Scientist: The target is a RecB-family nuclease-like protein from Acidilobus.

Target sequence: MRKVIPVIHNTSSVQRLVDMARIVLSMNIDLLVATKVYGAAAQSGIAEAFRLLLKAGKGLVVLPELKDAVETYDGTQVFLVDKEHAAELVDPLSGDFTAGSNSPLMLVFNGSDAPFSPQELSLGKPIYIKGLSYRAGSTAEASLLLYGILR

Starting minibinder sequence: MIFEIPDPEKYIYIALSPYLIAFEMLEGGRLYAEKIVDFEKKKIYVFNYEVKSHKEAVEEAEKGVEEILSQ

The predicted pose of the binder on its target:
Amino acid sequence: MRKVIPVIHNTSSVQRLVDMARIVLSMNIDLLVATKVYGAAAQSGIAEAFRLLLKAGKGLVVLPELKDAVETYDGTQVFLVDKEHAAELVDPLSGDFTAGSNSPLMLVFNGSDAPFSPQELSLGKPIYIKGLSYRAGSTAEASLLLYGILR
Amino acid sequence: MIFEIPDPEKYIYIALSPYLIAFEMLEGGRLYAEKIVDFEKKKIYVFNYEVKSHKEAVEEAEKGVEEILSQ
């Protein structure tokens, strides 16, 4: 099983943060990273995500900016899930995405309606899910990609 | 004793279940954590580490947890 570090980036939504924690738990992933957390997500979402992850012995790391996550986990192959700028379309069901590499993956999900900045886009490779006509949102995107990779 | 999650605009969090380490972000890019909190045993361990990067913060937090577990 290839190691995956999911990142939920740039969210003020308690529900988006907590849903990501539930996805991480459900797929037995060891660590969730959250970057640029603000508003209600900062005030109450982090505490709830921690409570959920604590029960299963899983980790949560909260960092100020996306670059901090990339620098902290510097052995990873970094992908940004971004429909508009995708350099590659991925079929989560094909297995090609994970074939031929054992290096850890960092998958960055956009927790905001705002796009990744140009500086953030330079930190990894933009990808999207093949066959989706519209941006599905961080929870759906994470569910499809993480399930496809970890099965 | 009730532990509250510090403001993430002023802190980074490293939760290595059941442990939590919060580093306060200081001027000059420095980060400081006073303690490690054990949410399962409801204990606080003295830590007192100042570091100069988020990577160091994660590394020192991991070492601190390992030291606690070895006792």

The structures and binding effects discussed here may be plausible, but all are computed rather than measured.

The first trial is p.Ile12Val. Binder Ile12, in the first strand, rests against target Leu63 and Pro64. What does shortening it do?

Colleague: Predicted binding is about the same, so the starting design remains the running best. Val12 keeps both contacts, and binder Phe3 now meets target Phe50. Valine shares isoleucine's strand-friendly branching at the beta carbon, which may be enough here.

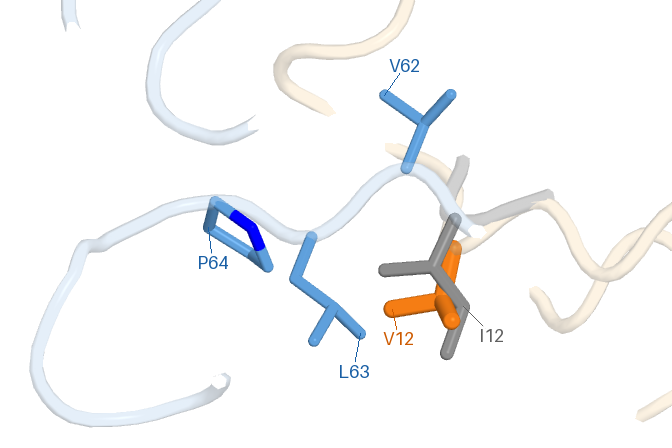
Close-up of p.Ile12Val, with the old side chain gray, the new one orange, and target Val62, Leu63 and Pro64 blue. Dashes in these pictures mark polar contacts in a single prediction; only those that persist from model to model count as bonds in the text.

Scientist: And p.Ile12Leu, at that same spot against target Leu63 and Pro64?

Colleague: It is predicted to weaken binding and is dropped. The binder cannot be placed reliably, so there are no contacts to interpret. Leucine matches isoleucine in size but branches farther out, suggesting that shape matters.

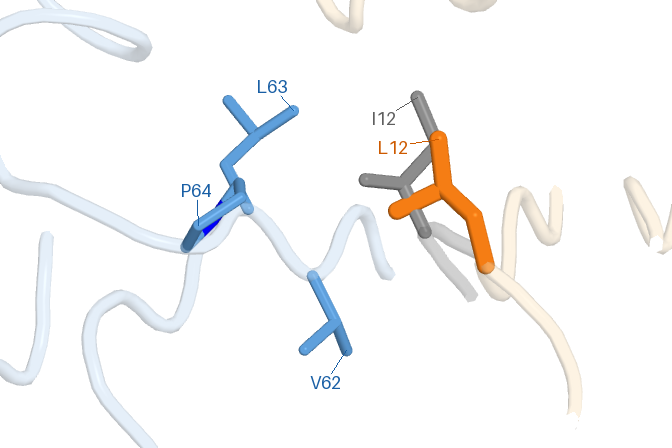
The p.Ile12Leu mutation beside target Val62, Leu63 and Pro64.

Scientist: Binder Tyr13 touches target Ile46 and Val62, and forms a backbone hydrogen bond with the latter. How does p.Tyr13Leu fare?

Colleague: It is predicted to strengthen binding greatly and becomes the running best. Leu13 keeps the Val62 interactions but leaves Ile46. Binder Glu9 now reaches target Tyr38 and Ala42, and binder Lys55 gains a backbone hydrogen bond to target Thr72. A smaller aliphatic side chain may let the paired strands settle together more easily.

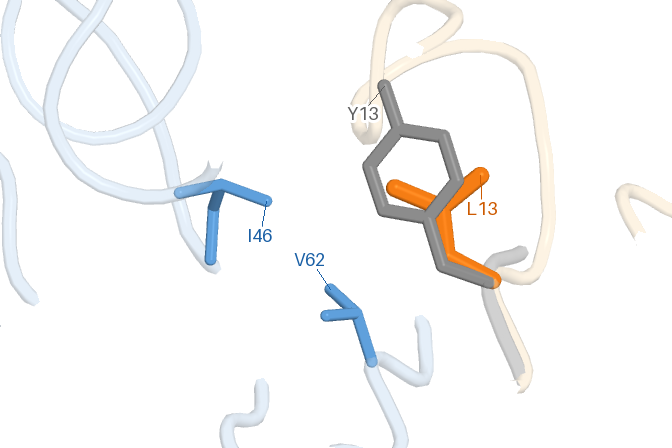
The p.Tyr13Leu mutation with target Ile46 and Val62.

Scientist: What about p.Ile5Tyr/p.Glu9Tyr? In the binder's loop, Ile5 lies against target Ala47 and Phe50, and Glu9 against target Tyr38 and Ala42.

Colleague: The pair is predicted to weaken binding sharply and is discarded. Tyr5 keeps the same partners, while Tyr9 retains Tyr38, loses Ala42 and hydrogen-bonds to the backbone of target Gly39. The rings may be too bulky for this loop, though neither can be blamed separately.

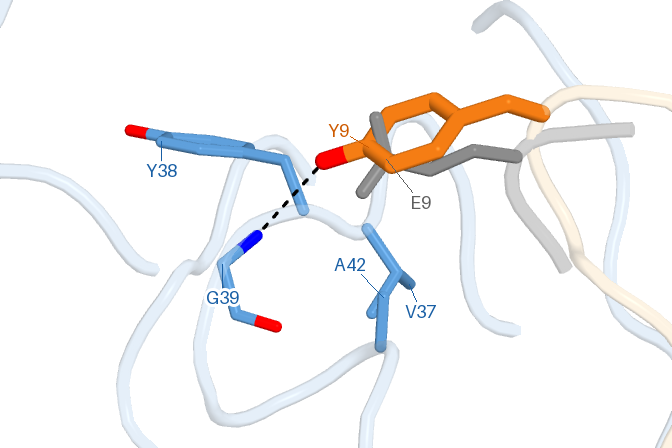
The p.Glu9Tyr mutation near target Val37, Tyr38, Gly39 and Ala42.

Scientist: Binder Met25, in the second strand, contacts target Pro64. What happens with p.Met25Val?

Colleague: Predicted binding weakens greatly, so methionine stays. Val25 has no stable contact with the target, and binder Lys55 loses its hydrogen bond to target Thr72. Valine is probably too short to reach the proline ring.

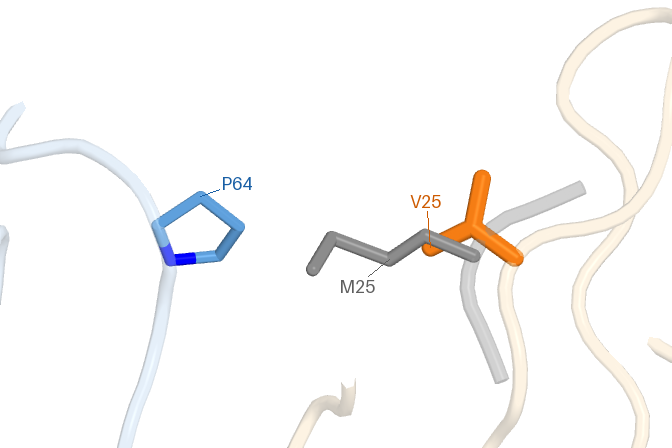
The p.Met25Val mutation with target Pro64.

Scientist: Take p.Phe39Leu/p.Val58Ile. The binder's loop residue Phe39 meets target Phe50, and its helix residue Val58 meets target Thr72.

Colleague: Together they are predicted to weaken binding substantially, and neither is kept. Both new residues retain their partners, but binder Glu9 loses its contacts and binder Lys55 its hydrogen bond. Even conservative swaps may disturb the fit, though this trial cannot separate their effects.

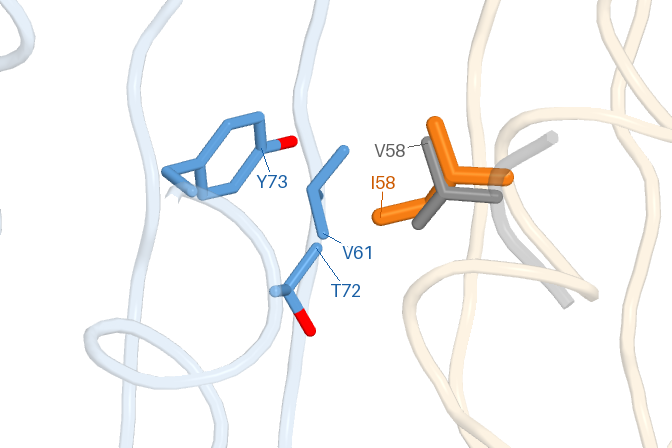
The p.Val58Ile mutation among target Val61, Thr72 and Tyr73.

Scientist: What if the valine against target Thr72 changes on its own, with p.Val58Trp?

Colleague: A large weakening of binding is predicted, so the running best stands. No dependable arrangement of the complex emerges. Plausibly, the space between the binder's helix and the target cannot hold an indole ring.

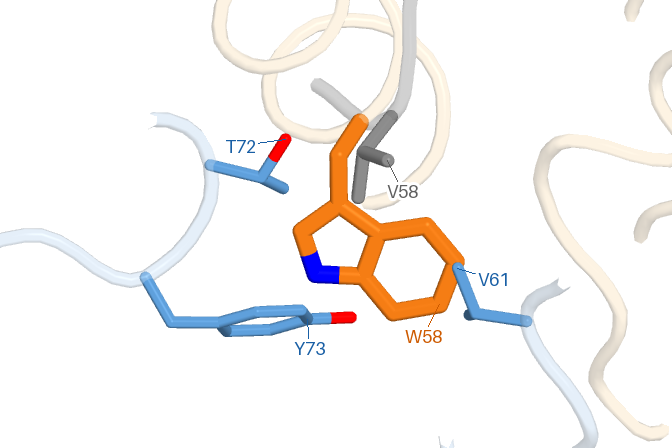
The p.Val58Trp mutation with target Val61, Thr72 and Tyr73.

Scientist: How about p.Ile5Trp, where the binder's isoleucine touches target Ala47 and Phe50?

Colleague: That is predicted to weaken binding, and Ile5 stays. Trp5 keeps those partners and adds target Ile46, while binder Leu20 meets target Phe50. However, binder Glu9 leaves target Tyr38 and Ala42. Accommodating the ring may cost the loop more than the added contact returns.

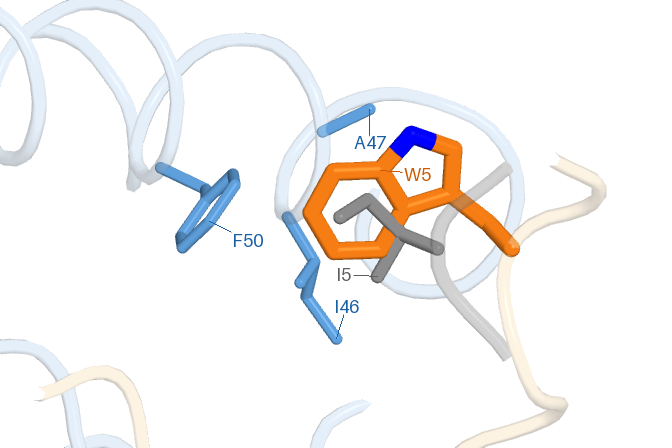
The p.Ile5Trp mutation beside target Ile46, Ala47 and Phe50.

Scientist: In the same loop, binder Pro8 sits against target Ala42 and Ile46. What does p.Pro8Leu do?

Colleague: It leaves predicted binding essentially unchanged and is not carried forward. Leu8 touches target Val37, Ala42 and Val62, while the binder's Glu9 contacts and Lys55 hydrogen bond disappear. New hydrophobic packing may roughly offset the losses.

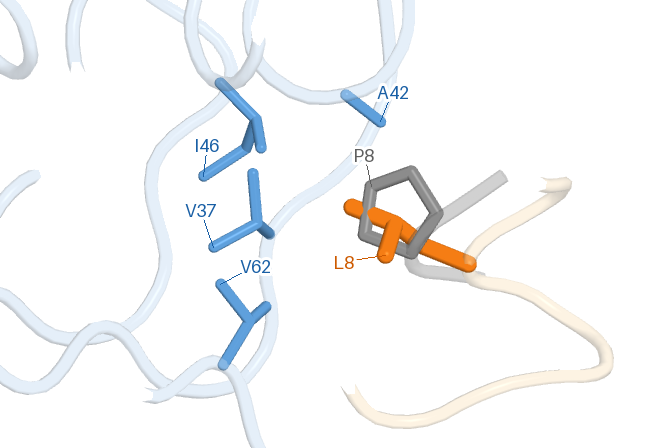
The p.Pro8Leu mutation among target Val37, Ala42, Ile46 and Val62.

Scientist: Next is p.Leu16Ala/p.His54Met. Binder Leu16 has no persistent target contact. Binder His54, in the helix, lies against target Leu63, Pro64 and Asp68, and hydrogen-bonds to that aspartate.

Colleague: This combination is predicted to weaken binding and is set aside. Ala16 has no stable contact either, and Met54 keeps Pro64 and Asp68 without the hydrogen bond. Binder Ile5, Leu20 and Phe39 gain target Ile46, Phe50 and Leu54, respectively, while the binder's Glu9 contacts and Lys55 hydrogen bond go. Depriving Asp68 of a polar partner may hurt, but so might shortening the strand residue.

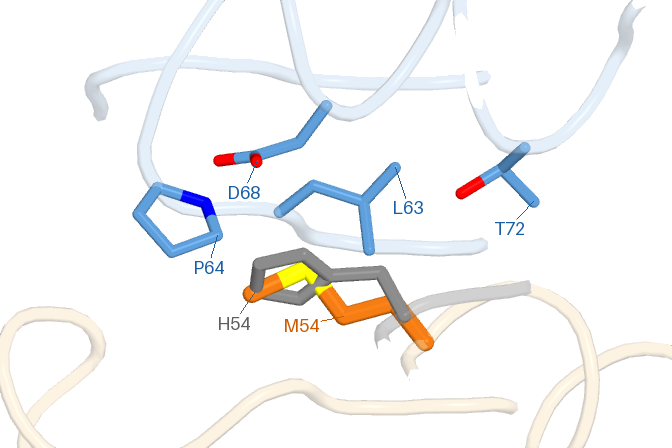
The p.His54Met mutation with target Leu63, Pro64, Asp68 and Thr72.

Scientist: And p.Pro8Asn/p.His54Asn, replacing that histidine along with the proline against target Ala42 and Ile46?

Colleague: Binding is predicted to weaken, so neither is adopted. Asn8 hydrogen-bonds to the backbone of target Val37 and touches target Ile46 and Val62. Asn54 keeps target Leu63 and the bond to Asp68, but loses Pro64. The binder's Glu9 contacts and Lys55 hydrogen bond vanish again. Polar bonds may not repay the lost packing, though each mutation's share is unknown.

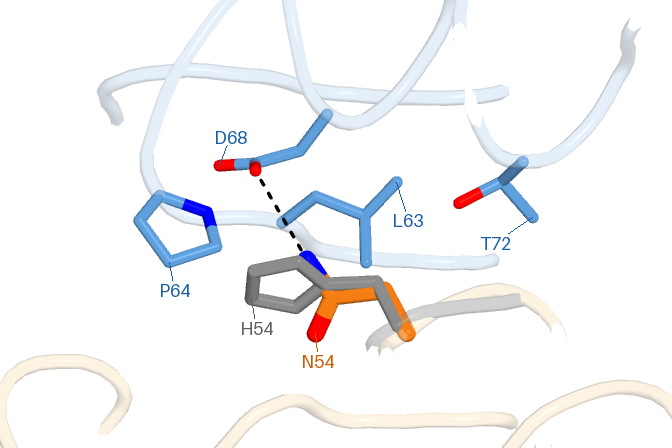
The p.His54Asn mutation near target Leu63, Pro64, Asp68 and Thr72.

Scientist: Back at binder Ile12, against target Leu63 and Pro64, what comes of p.Ile12Gly?

Colleague: It is predicted to weaken binding severely, so isoleucine remains. The binder's placement becomes uncertain. Glycine offers no side chain and tends to destabilize strands. Together with the valine and leucine results, this suggests a need for a beta-branched hydrophobic residue.

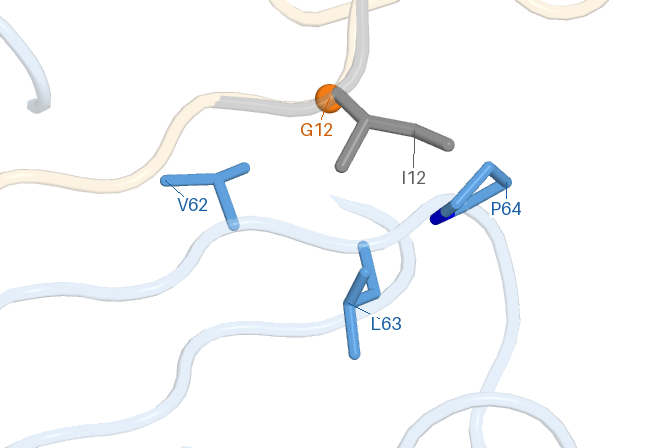
The p.Ile12Gly mutation beside target Val62, Leu63 and Pro64.

Scientist: Binder Ser17, in the loop after that strand, touches target Leu54 and Gly57 and hydrogen-bonds to the Leu54 backbone. What about p.Ser17Gly?

Colleague: This one is predicted to strengthen binding and joins p.Tyr13Leu in the running best. Gly17 trades serine's contacts for a backbone-to-backbone hydrogen bond with target Lys58. Binder Pro18 picks up target Leu54, although binder Lys55 loses its hydrogen bond. Glycine's flexibility probably lets the backbone pairing extend farther.

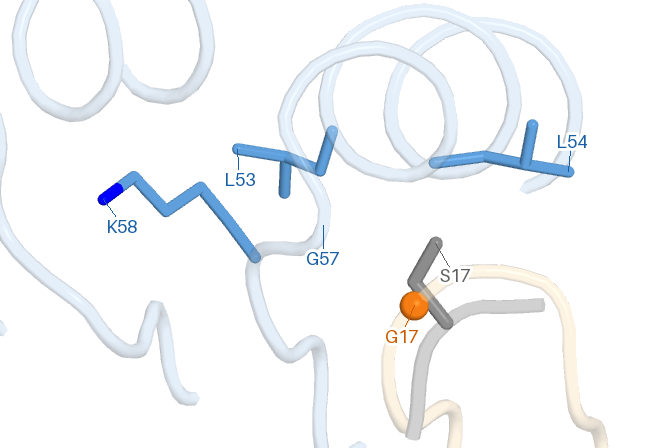
The p.Ser17Gly mutation with target Leu53, Leu54, Gly57 and Lys58.

Scientist: What does p.Phe39Glu do, where the binder's ring meets target Phe50?

Colleague: Predicted binding hardly moves, and the running best is unchanged. Glu39 still touches Phe50, presumably through its methylene groups. Binder Met1 gains target Phe50 and Arg51, binder Ile5 trades target Phe50 for Ile46, and binder Glu9 loses its contacts. An aromatic ring seems dispensable here.

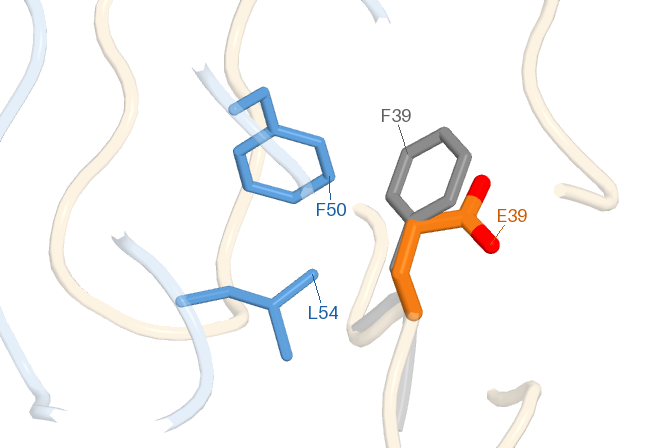
The p.Phe39Glu mutation beside target Phe50 and Leu54.

Scientist: Binder Leu69, near the end of the helix, makes no lasting target contact. How does p.Leu69Ile fare?

Colleague: No appreciable change in binding is predicted, and it is not kept. Ile69 does not engage the target either, as one might expect of a similar residue away from the interface.

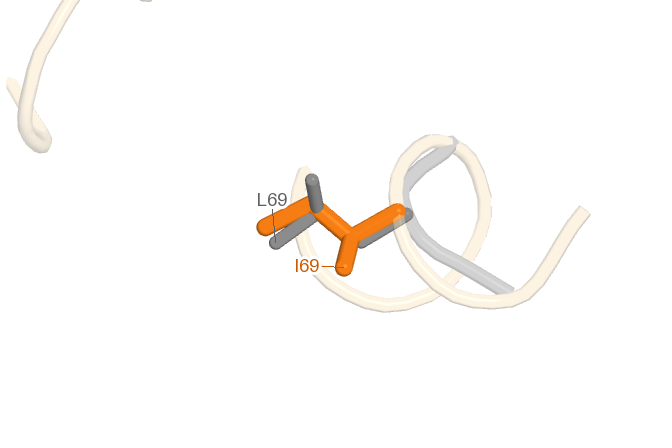
The p.Leu69Ile mutation, with no target residue close enough to be drawn.

Scientist: Consider p.Leu20Ala/p.Phe39Glu. Binder Leu20, in the second strand, only grazes target Phe50, while binder Phe39 rests against it.

Colleague: The pair is predicted to strengthen binding, and both enter the running best. Ala20 now sits against Phe50, and Glu39 touches target Phe50 and Leu54. Binder Met1 and Phe3 also reach Phe50, and binder Ile5 adds target Ile46, while binder Glu9 and Pro18 lose their contacts. Since p.Phe39Glu alone makes little difference, alanine seems important, either itself or together with glutamate. It may make room for the target's ring.

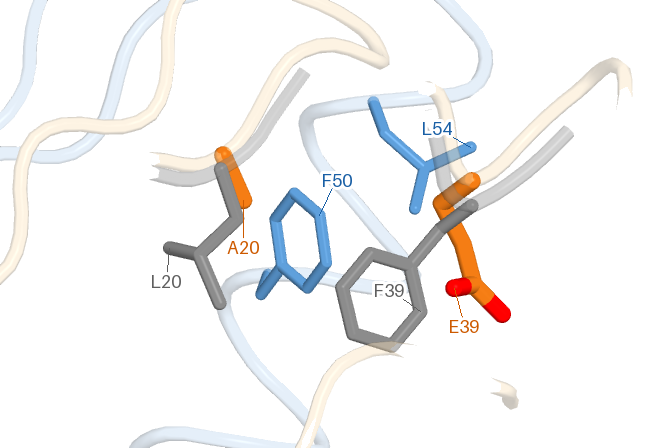
The p.Leu20Ala/p.Phe39Glu mutations with target Phe50 and Leu54.

Scientist: Binder His54 now touches target Leu63, Pro64 and Asp68 without a hydrogen bond. What happens with p.His54Lys?

Colleague: Predicted binding stays level, so histidine is retained. Lys54 keeps those contacts and adds a salt bridge to Asp68. The cost of desolvating the charges and ordering a flexible side chain may cancel that attraction.

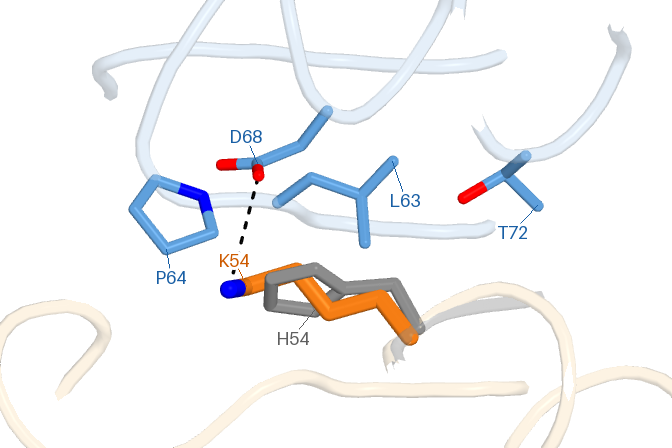
The p.His54Lys mutation among target Leu63, Pro64, Asp68 and Thr72.

Scientist: Binder Leu13 touches target Val62 and pairs with its backbone. What does p.Leu13Tyr do in this background?

Colleague: Restoring tyrosine is predicted to weaken binding greatly, so leucine stays. Tyr13 keeps the Val62 interactions and regains target Ile46, so the contacts alone do not explain the result. Its bulk or its hydroxyl may fit poorly on this hydrophobic surface.

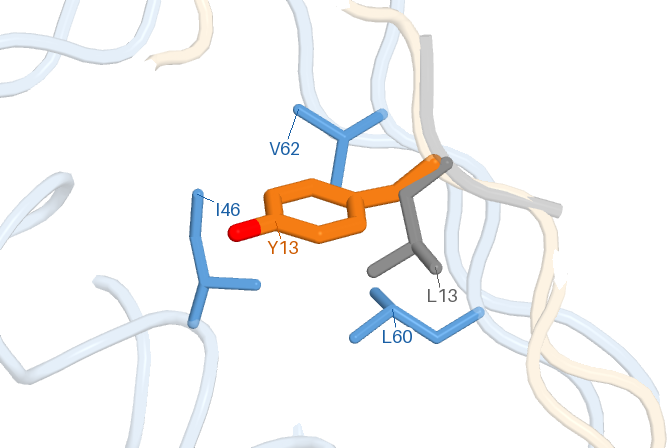
The p.Leu13Tyr mutation near target Ile46, Leu60 and Val62.

Scientist: And p.Leu13Val, at the same position against target Val62?

Colleague: Binding is predicted to be much the same, and the running best holds. Val13 preserves both the packing and the backbone hydrogen bond, suggesting that either compact aliphatic residue suits the site.

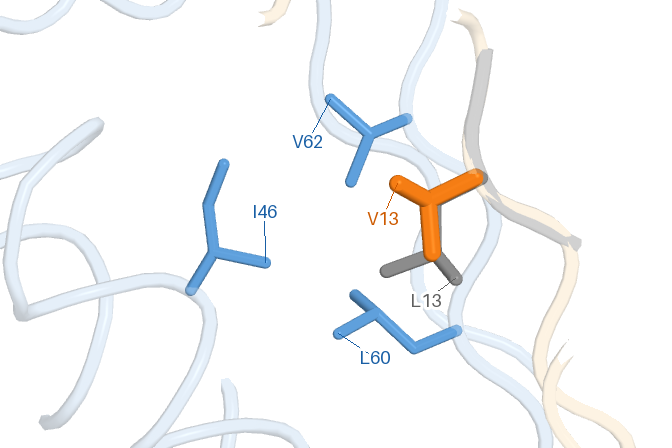
The p.Leu13Val mutation with target Ile46, Leu60 and Val62.

Scientist: Which design ranks best overall?

Colleague: The one carrying p.Tyr13Leu/p.Ser17Gly/p.Leu20Ala/p.Phe39Glu, a combination predicted to strengthen binding greatly over the start, with a confidently modelled interface.

Its sequence is: MIFEIPDPEKYILIALGPYAIAFEMLEGGRLYAEKIVDEEKKKIYVFNYEVKSHKEAVEEAEKGVEEILSQ

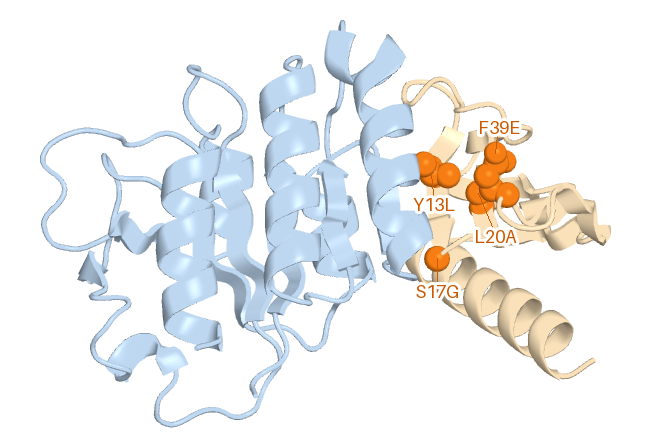
The whole final complex, with the target pale blue, the binder pale orange, and side chains that differ from the start as orange spheres.

Scientist: So what does this target want from a binder?

Colleague: The predictions favor a binder strand paired with the target's own, through backbone hydrogen bonds from binder positions 13, 15 and 17 to target Val62, Leu60 and Lys58. Along that stretch they prefer isoleucine or valine at 12, leucine or valine at 13, and glycine at 17.

Around target Phe50, they favor a largely hydrophobic cradle of binder Met1, Phe3, Ile5, Ala15 and a small Ala20, with Glu39 alongside. Nearby, binder position 8 accepts proline or leucine. Elsewhere, they favor the reach of binder Met25 to target Pro64, histidine or lysine at binder position 54 beside target Asp68, and compact binder Val58 against target Thr72. Binder Lys55 forms a salt bridge with target Asp74, though no trial tests its worth.

The predictions argue against leucine or glycine at binder position 12, tyrosine at 13, valine at 25, and tryptophan at 5 or 58. Overall, they favor side chains that fit closely and leave room for the backbones to pair, since extra bulk or an extra contact does not reliably help.